A tyrosine on one helix of the target, a Bacteroidota protein with an HTH Crp-type domain, lies against all at once the first and third binding loops of our starting nanobody. Beside it are a second helix bearing charged side chains and a set of short strands. Both the structures of the complexes and the effects on binding described here are computed, and none has been measured.

Target: MFGFNIIKRYCDQNTDLLGTLHTILYNQINGRMATTLLYIDSFKQDYPEIFQLLSRKDIANFAGTSTESAVKLLKTVEKDGLIQLIEKNISIINYEALTEISKRG

Starting nanobody: EVQLVESGGGLVQPGGSLRLSCTASGMISNIQSMGWYRQAPGNQRELAATINYEGYTYYADSVKGRFTISRDKNTVYLQMNSLKPEDTAVYYCHLTLREGPYDTGHYWGQGTQVTVSS

Structure prediction before any mutation:
Amino acid sequence: MFGFNIIKRYCDQNTDLLGTLHTILYNQINGRMATTLLYIDSFKQDYPEIFQLLSRKDIANFAGTSTESAVKLLKTVEKDGLIQLIEKNISIINYEALTEISKRG
Amino acid sequence: EVQLVESGGGLVQPGGSLRLSCTASGMISNIQSMGWYRQAPGNQRELAATINYEGYTYYADSVKGRFTISRDKNTVYLQMNSLKPEDTAVYYCHLTLREGPYDTGHYWGQGTQVTVSS
């Protein structure tokens, strides 16, 4: 539970900051989602079920967006071949492209 | 230092087959994915096939059904069947390593030429 509590706390904190800043940073949501996916994925080799323990609301809070926007964005990056949504798991397919998107945010 | 050594390219007739291999050596830890990109003259480099540490594979639409990617430890293979002239390109091995919570290492091979010509 240690790693999951840290990630959940980080998502909550990031949502508070981004809620204040999002009027200014609205066009950076795609980069923040890419960063969020890469960050959570960094724990998956030690905690293979981490995406299953994080709701779409948790992921959205971490990225500083609504749950609806996060779900739509996840489907978009899946359609583009960058990730696969497999049950409750998110598998990163194109690390190069996702990393480049994260640098834009 | 991480090194990628590619082999298996060459000249082949349309309809032929080639098998590319790429072995990663050096300080290899936490492989996230290995894959193959290709770049034809005058074009941007594009992802042809990749396999991640979970075993999931991806193929570009232009190669689906003809190419098969596989991995054994630090070596990735690309079996290329039913080759077409449009498959002519330099093929680059790509390796992604997790180097820290915020650090993704990206490494490229030198490229191997594949030429499909009568």
């Amino acid at each position: 539970m240690f790693g999951f509590n840290i990630i959940k706390r980080y998502c909550d904190q990031n949502t508070d900051l981004l809620g204040t800043l999002h009027t200014i940073l609205y066009n950076q949501i795609n980069g923040r989602m890419a960063t969020t996916l890469l960050y959570i994925d960094s724990f998956k080799q030690d905690y293979p079920e981490i995406f299953q323990l994080l709701s779409r609301k948790d992921i959205a809070n971490f990225a500083g967006t609504s749950t609806e926007s996060a779900v739509k964005l996840l489907k978009t990056v899946e359609k583009d071949g960058l990730i696969q949504l497999i049950e409750k798991n998110i598998s990163i397919i194109n690390y190069e492209a996702l990393t480049e998107i994260s640098k834009r945010g | 230092e991480v090194q990628l050594v590619e082999s298996g390219g060459g000249l082949v007739q349309p309809g032929g087959s080639l098998r590319l291999s790429c072995t990663a050596s050096g300080m290899i830890s936490n492989i996230q994915s290995m894959g193959w990109y290709r770049q034809a003259p005058g074009n941007q480099r594009e992802l042809a096939a990749t396999i991640n540490y979970e075993g999931y594979t991806y193929y570009a639409d232009s190669v689906k059904g003809r190419f098969t990617i596989s991995r054994d430890k630090n070596t990735v293979y690309l079996q290329m069947n039913s080759l077409k002239p449009e498959d002519t390109a330099v093929y680059y091995c790509h390796l992604t390593l997790r180097e820290g919570p915020y650090d993704t290492g990206h490494y490229w091979g030198q490229g191997t030429q594949v030429t499909v010509s009568s």

Residues are numbered sequentially along each chain, without an antibody numbering scheme. The target's tyrosine is Y95, the neighboring helix carries L38, D41 and K44, and the strands hold I86, N89 and S91. Each step makes replacements in the binder and compares the result with the baseline, the best design so far.

## Step 1: Positions 30, 54 and 56

If the binder takes on N to G at position 30, E to D at 54 and Y to N at 56, its engagement with the target will likely be severely impaired. No reliable pose emerges. In the baseline, CDR1's N30 touches target Q45. In CDR2, E54 forms a salt bridge with target K44 and hydrogen bonds to N89 and S91, while Y56 covers target I86 and S91. All three side chains shrink, so lost reach is a plausible cause.

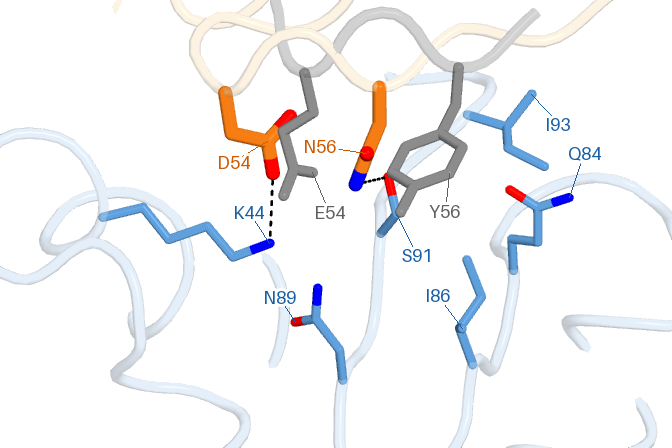
Y to N at 56 and E to D at 54 near target K44, I86 and S91, with old side chains gray, new ones orange and target residues blue. These views use one predicted model apiece and draw its polar contacts as dashes; the text follows the consensus of the predictions, so the two can differ.

## Step 2: Positions 53, 54 and 100

Assuming the binder acquires Y to K at position 53, E to N at 54 and G to S at 100, the complex is predicted to be much less stable. Its arrangement becomes uncertain. Binder Y53 and CDR3's G100 only graze the target, so suspicion falls on position 54, where neutral asparagine cannot keep the salt bridge to target K44.

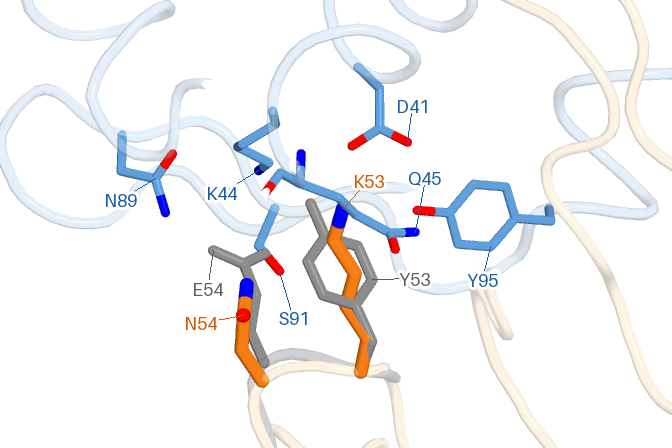
E to N at 54 and Y to K at 53, laid onto the earlier pose near target D41, K44 and S91.

## Step 3: Positions 31, 53 and 54

Following I to L at position 31, Y to R at 53 and E to T at 54, the target is expected to be bound far worse than by the baseline. Again, no dependable pose appears. Binder I31 only brushes target Q45. As in step 2, the binder loses an acid and gains a base near target K44, which may be unfavorable, though neither change is tested alone.

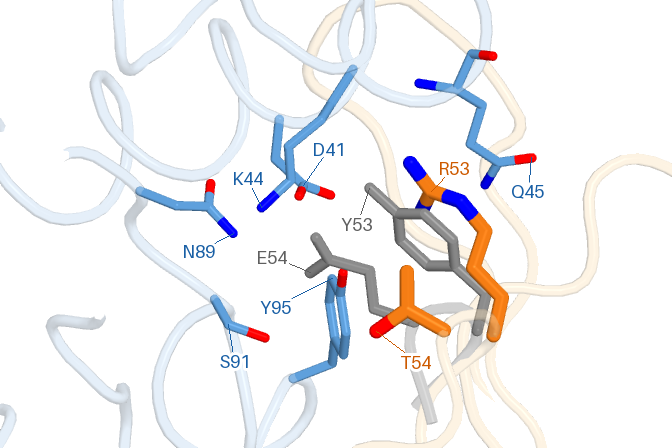
Y to R at 53 and E to T at 54, laid onto the earlier pose near target D41, K44 and N89.

## Step 4: Position 32

The complex formed by the target and the binder bearing Q to K at position 32 is likely much tighter than with the baseline. This CDR1 glutamine hydrogen bonds to target D41 and rests on Y95. Lysine keeps the Y95 contact, forms a salt bridge with D41, hydrogen bonds to target S42 and touches Q45. Binder R98 meanwhile switches from target D41 to D46. Giving each acid a positive partner probably helps, and this design becomes the baseline.

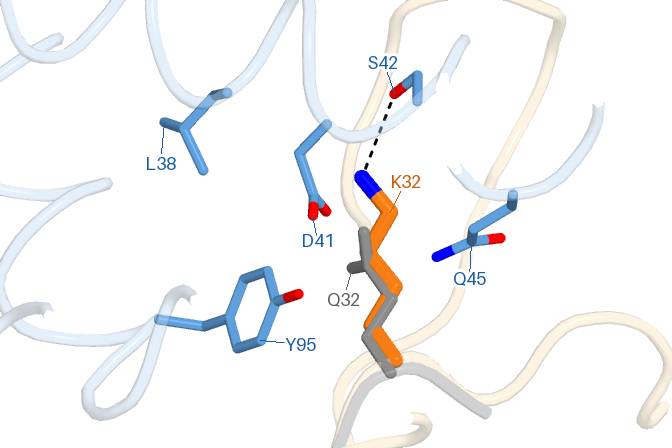
Q to K at 32, with target D41, S42, Q45 and Y95.

## Step 5: Positions 56, 96 and 98

With Y to I at position 56, T to I at 96 and R to G at 98, engagement will likely be greatly weakened. The binder cannot be placed with confidence. The replacements remove the ring over target I86, enlarge the CDR3 residue against target Y95 and delete the salt bridge to target D46. Any of these could be responsible.

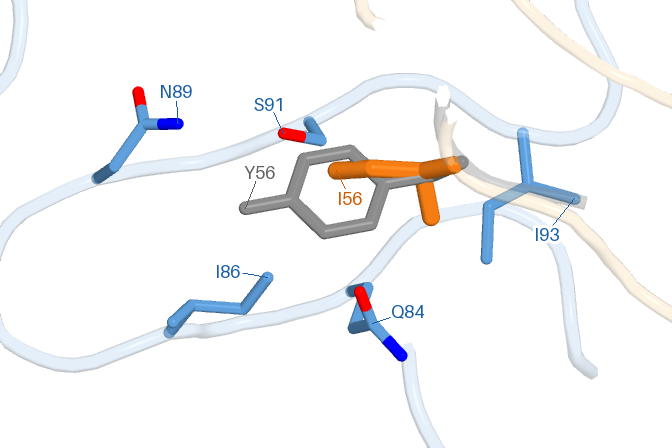
Y to I at 56, with target Q84, I86, S91 and I93.

## Step 6: Position 56

Assuming the binder acquires only Y to N at position 56, the modelled complex will be far less stable. No convincing pose remains. A small polar amide probably cannot replace the broad surface that tyrosine lays over target I86 and S91, at least in this version of the binder.

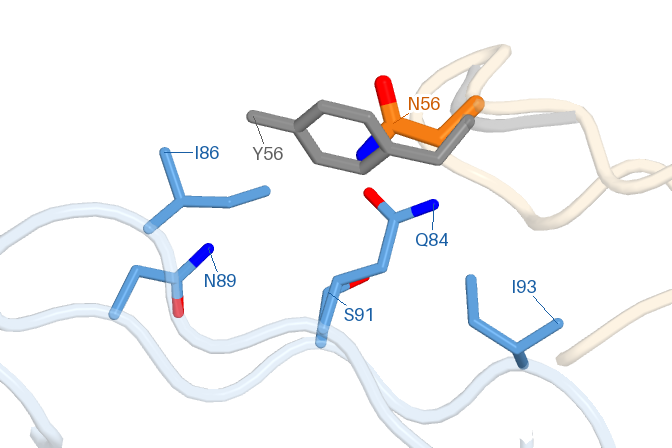
Y to N at 56, laid onto the earlier pose near target I86, N89 and S91.

## Step 7: Position 33

Following S to T at position 33, the target is predicted to be bound much worse than by the baseline. Both side chains sit against target Y95, but contacts shift around them. Binder K32 loses target S42 and Q45, and framework Y37 loses its hydrogen bond to target N94, while binder N30, Y56 and Y58 gain contacts. The added methyl may nudge the binder, although these mixed changes hardly explain so large a drop.

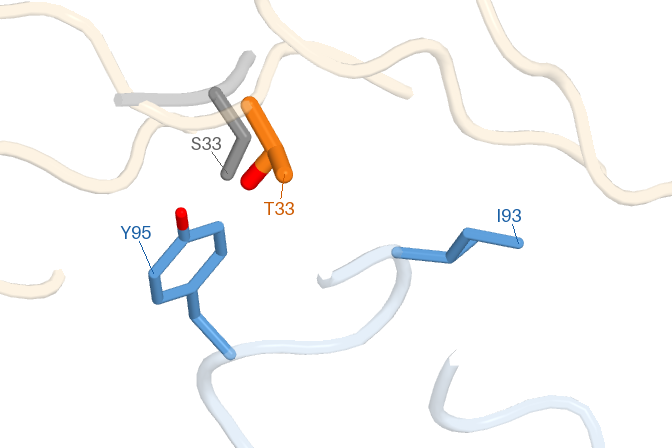
S to T at 33, with target I93 and Y95.

## Step 8: Positions 58, 96 and 98

The complex with a binder bearing Y to L at position 58, T to P at 96 and R to F at 98 is likely far looser than with the baseline. In CDR2, position 58 trades target I93 for G81 and N94. Proline still meets target Y95, and phenylalanine settles against L38 and Y95, but the salt bridge to target D46 is gone. The new nonpolar contacts apparently do not offset that loss or the constraint proline puts on the backbone.

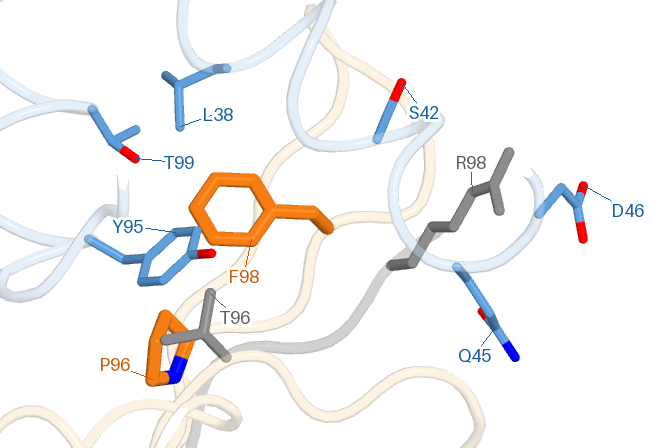
R to F at 98 and T to P at 96, with target L38, D46 and Y95.

## Step 9: Position 98

If the binder takes on R to K at position 98, its engagement will likely be sharply impaired. Lysine retains the charge, yet it hydrogen bonds to the backbone of target S42 instead of pairing with D46. Binder K32 also loses touch with target Q45. Arginine's longer reach and broad guanidinium group seem to matter beyond charge alone.

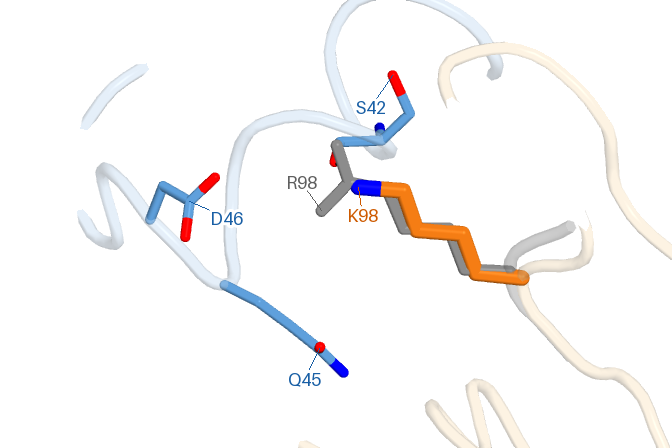
R to K at 98, with target S42, Q45 and D46.

## Step 10: Positions 33, 53 and 104

Assuming the binder acquires S to T at position 33, Y to F at 53 and T to F at 104, the complex is predicted to be more stable. Binder T33 stays on target Y95. Position 53 gives up a hydrogen bond to target D41 and contact with Q45 to lean on K44. In CDR3, F104 lies against target L38 and Y95, which threonine hardly reached, and the backbone of binder T57 gains a hydrogen bond to target Q84.

There are costs: binder K32 loses its salt bridge, and binder E54 approaches the like-charged target D41. Better nonpolar packing may outweigh them, but no single replacement can be credited, and T33 alone fared badly. All three are carried forward.

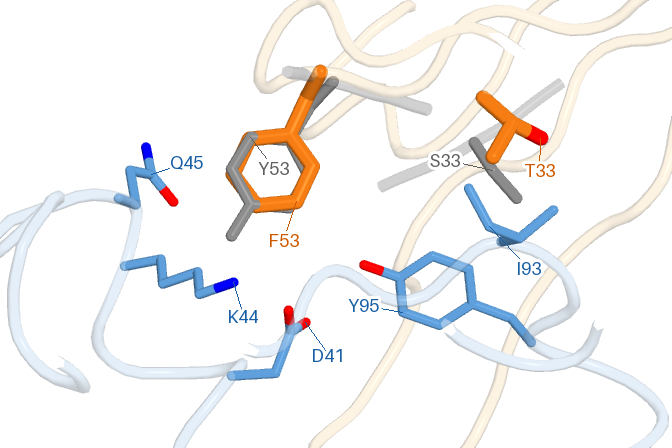
Y to F at 53 and S to T at 33, with target D41, K44 and Y95.

## Step 11: Position 56

Following Y to N at position 56 in this new baseline, the target is expected to be bound far worse. As in step 6, the pose is left unresolved. The added phenylalanines apparently cannot make up for removing the ring from target I86 and S91.

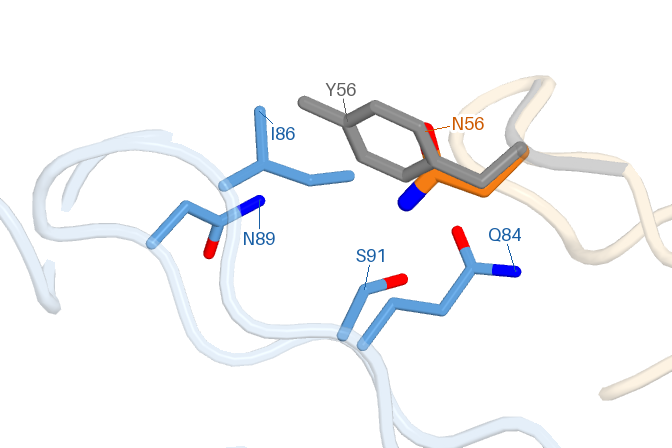
Y to N at 56, laid onto the earlier pose near target Q84, I86 and S91.

## Step 12: Position 100

The complex with a binder bearing G to E at position 100 is likely much looser than with the baseline. No trustworthy pose is found. This glycine has no consistent target contact, so contacts offer no explanation. CDR3 may need its flexibility, or may tolerate another negative charge poorly.

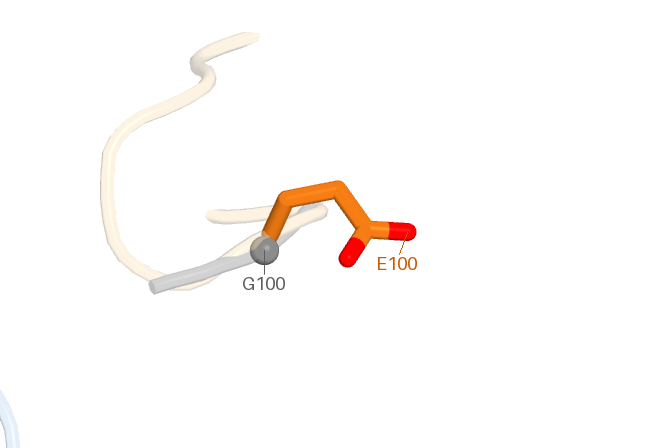
G to E at 100, laid onto the earlier pose, with no target residue close enough to draw.

## Step 13: Position 96

If the binder takes on T to N at position 96, its engagement will likely be greatly reduced. Threonine fits against target Y95, whereas asparagine scarcely reaches it. The compact, branched side chain seems to suit the ring better than a polar amide does. Binder E54 no longer crowds target D41, but that does not rescue the design.

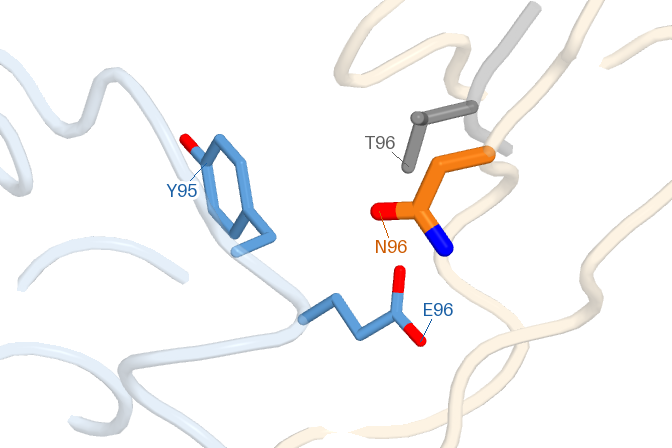
T to N at 96, with target Y95 and E96.

## Step 14: Positions 50, 52 and 53

Assuming the binder acquires T to N at position 50, N to K at 52 and F to L at 53, the complex is predicted to be far less stable. It has no well-defined pose. In this stretch of CDR2, T50 only skims target I93 and F53 rests on target K44, while N52 hydrogen bonds to target S91 and the backbone of I92. Losing those two bonds is a likely contributor.

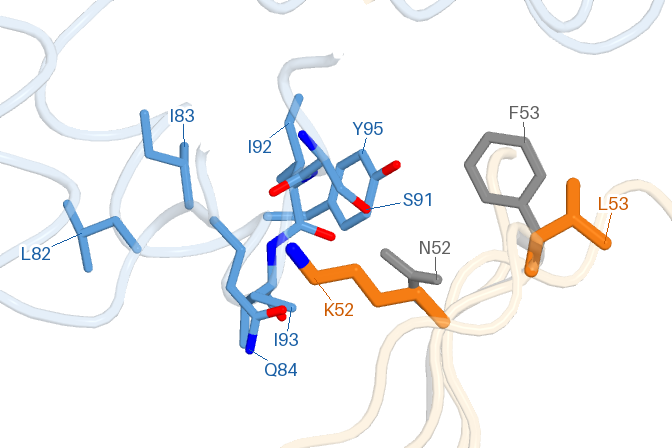
N to K at 52 and F to L at 53, laid onto the earlier pose near target S91, I92 and I93.

## Step 15: Positions 56, 99 and 106

Following Y to N at position 56, E to I at 99 and H to Y at 106, the target is predicted to be bound better than by the baseline. Binder N56 now hydrogen bonds to target S91, in place of tyrosine's contact with I86 and S91. In CDR3, position 99 has no lasting target contact before or after, and Y106 lies against target E96 as histidine did.

Since N56 alone fared badly twice, one or both CDR3 replacements presumably make it workable, though the contacts do not show how. The three enter the baseline together.

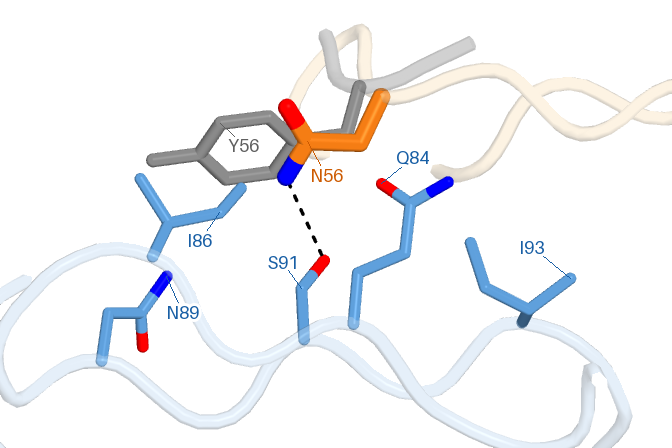
Y to N at 56, with target I86, N89 and S91.

## Step 16: Position 52

The complex with a binder bearing N to K at position 52 is likely far looser than with the baseline. The binder adopts a different pose, with lysine touching target Q45 and forming a salt bridge to D46. Asparagine's hydrogen bonds to target S91 and I92 disappear, suggesting that its short amide holds CDR2 against the strand in a way lysine cannot.

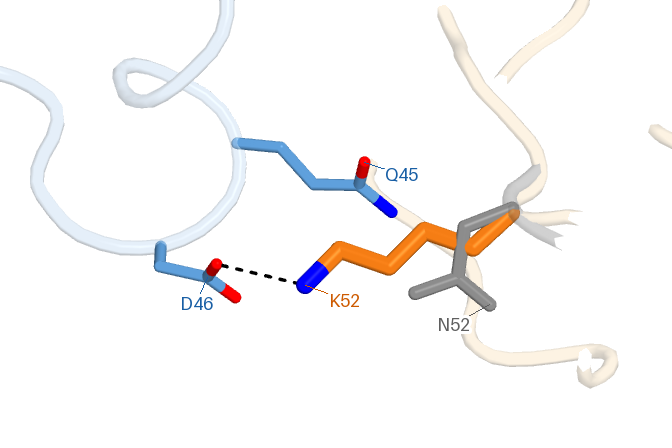
N to K at 52, with the old binder laid onto the new pose near target Q45 and D46.

## Step 17: Position 32

If the binder takes on K to E at position 32, its engagement will likely be severely impaired. Glutamate keeps lysine's contact with target Y95 and adds a hydrogen bond to it, but brings a negative charge close to target D41. Binder N52 also loses both hydrogen bonds to the strand. Repulsion from D41 would fit the predicted preference here for lysine over both glutamine and glutamate.

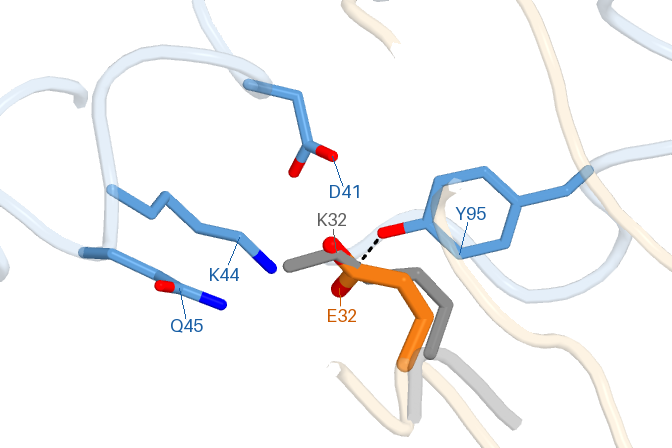
K to E at 32, with target D41, K44 and Y95.

## Step 18: Positions 56, 58 and 104

Assuming the binder acquires N to I at position 56, Y to A at 58 and F to N at 104, the complex is expected to be less stable. Isoleucine swaps the hydrogen bond to target S91 for contact with Q84, I86 and I93. Alanine largely vacates tyrosine's place on target G81 and I93, and asparagine gives up phenylalanine's fit against target L38 and Y95. Binder K32 regains the salt bridge to target D41 as binder R98 loses it. Removing two rings probably costs more than isoleucine adds, and the baseline stays.

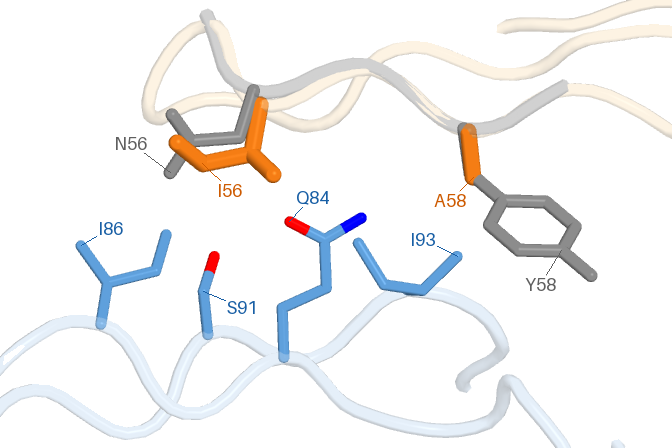
N to I at 56 and Y to A at 58, with the old binder laid onto the new pose near target Q84, I86 and I93.

## What the target asks of a binder

The best design is the one from step 15. It has a confidently modelled interface and is predicted to bind far better than the start, carrying K32, T33, F53, N56, I99, F104 and Y106.

Final nanobody: EVQLVESGGGLVQPGGSLRLSCTASGMISNIKTMGWYRQAPGNQRELAATINFEGNTYYADSVKGRFTISRDKNTVYLQMNSLKPEDTAVYYCHLTLRIGPYDFGYYWGQGTQVTVSS

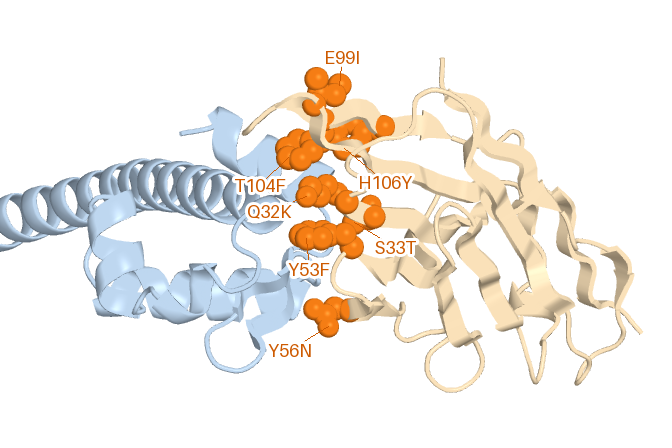
The final complex, with the target pale blue, the binder pale orange and side chains that differ from the start as orange spheres.

The predictions favor a binder that surrounds target Y95 with close-fitting side chains, here K32, T33, T96 and F104. Aromatic rings extend that nonpolar surface, with binder Y102 and F104 on target L38 and binder Y58 on target G81 and I93.

Along the strands, they favor precise polar partners: binder N52 for target S91 and the I92 backbone, and binder E54 for target N89, S91 and nearby K44, although E54 was only ever replaced alongside other residues. Around target D41 they favor positive charge, with lysine at binder position 32 and arginine at 98, the latter supplying the final salt bridge.

The replacements to avoid, on these predictions, are an acid at binder position 32 or 100, lysine at 52 or 98, and asparagine at 96. Binder T33 and N56 need care, since each is unfavorable alone and appears in an improved design only with its companion replacements.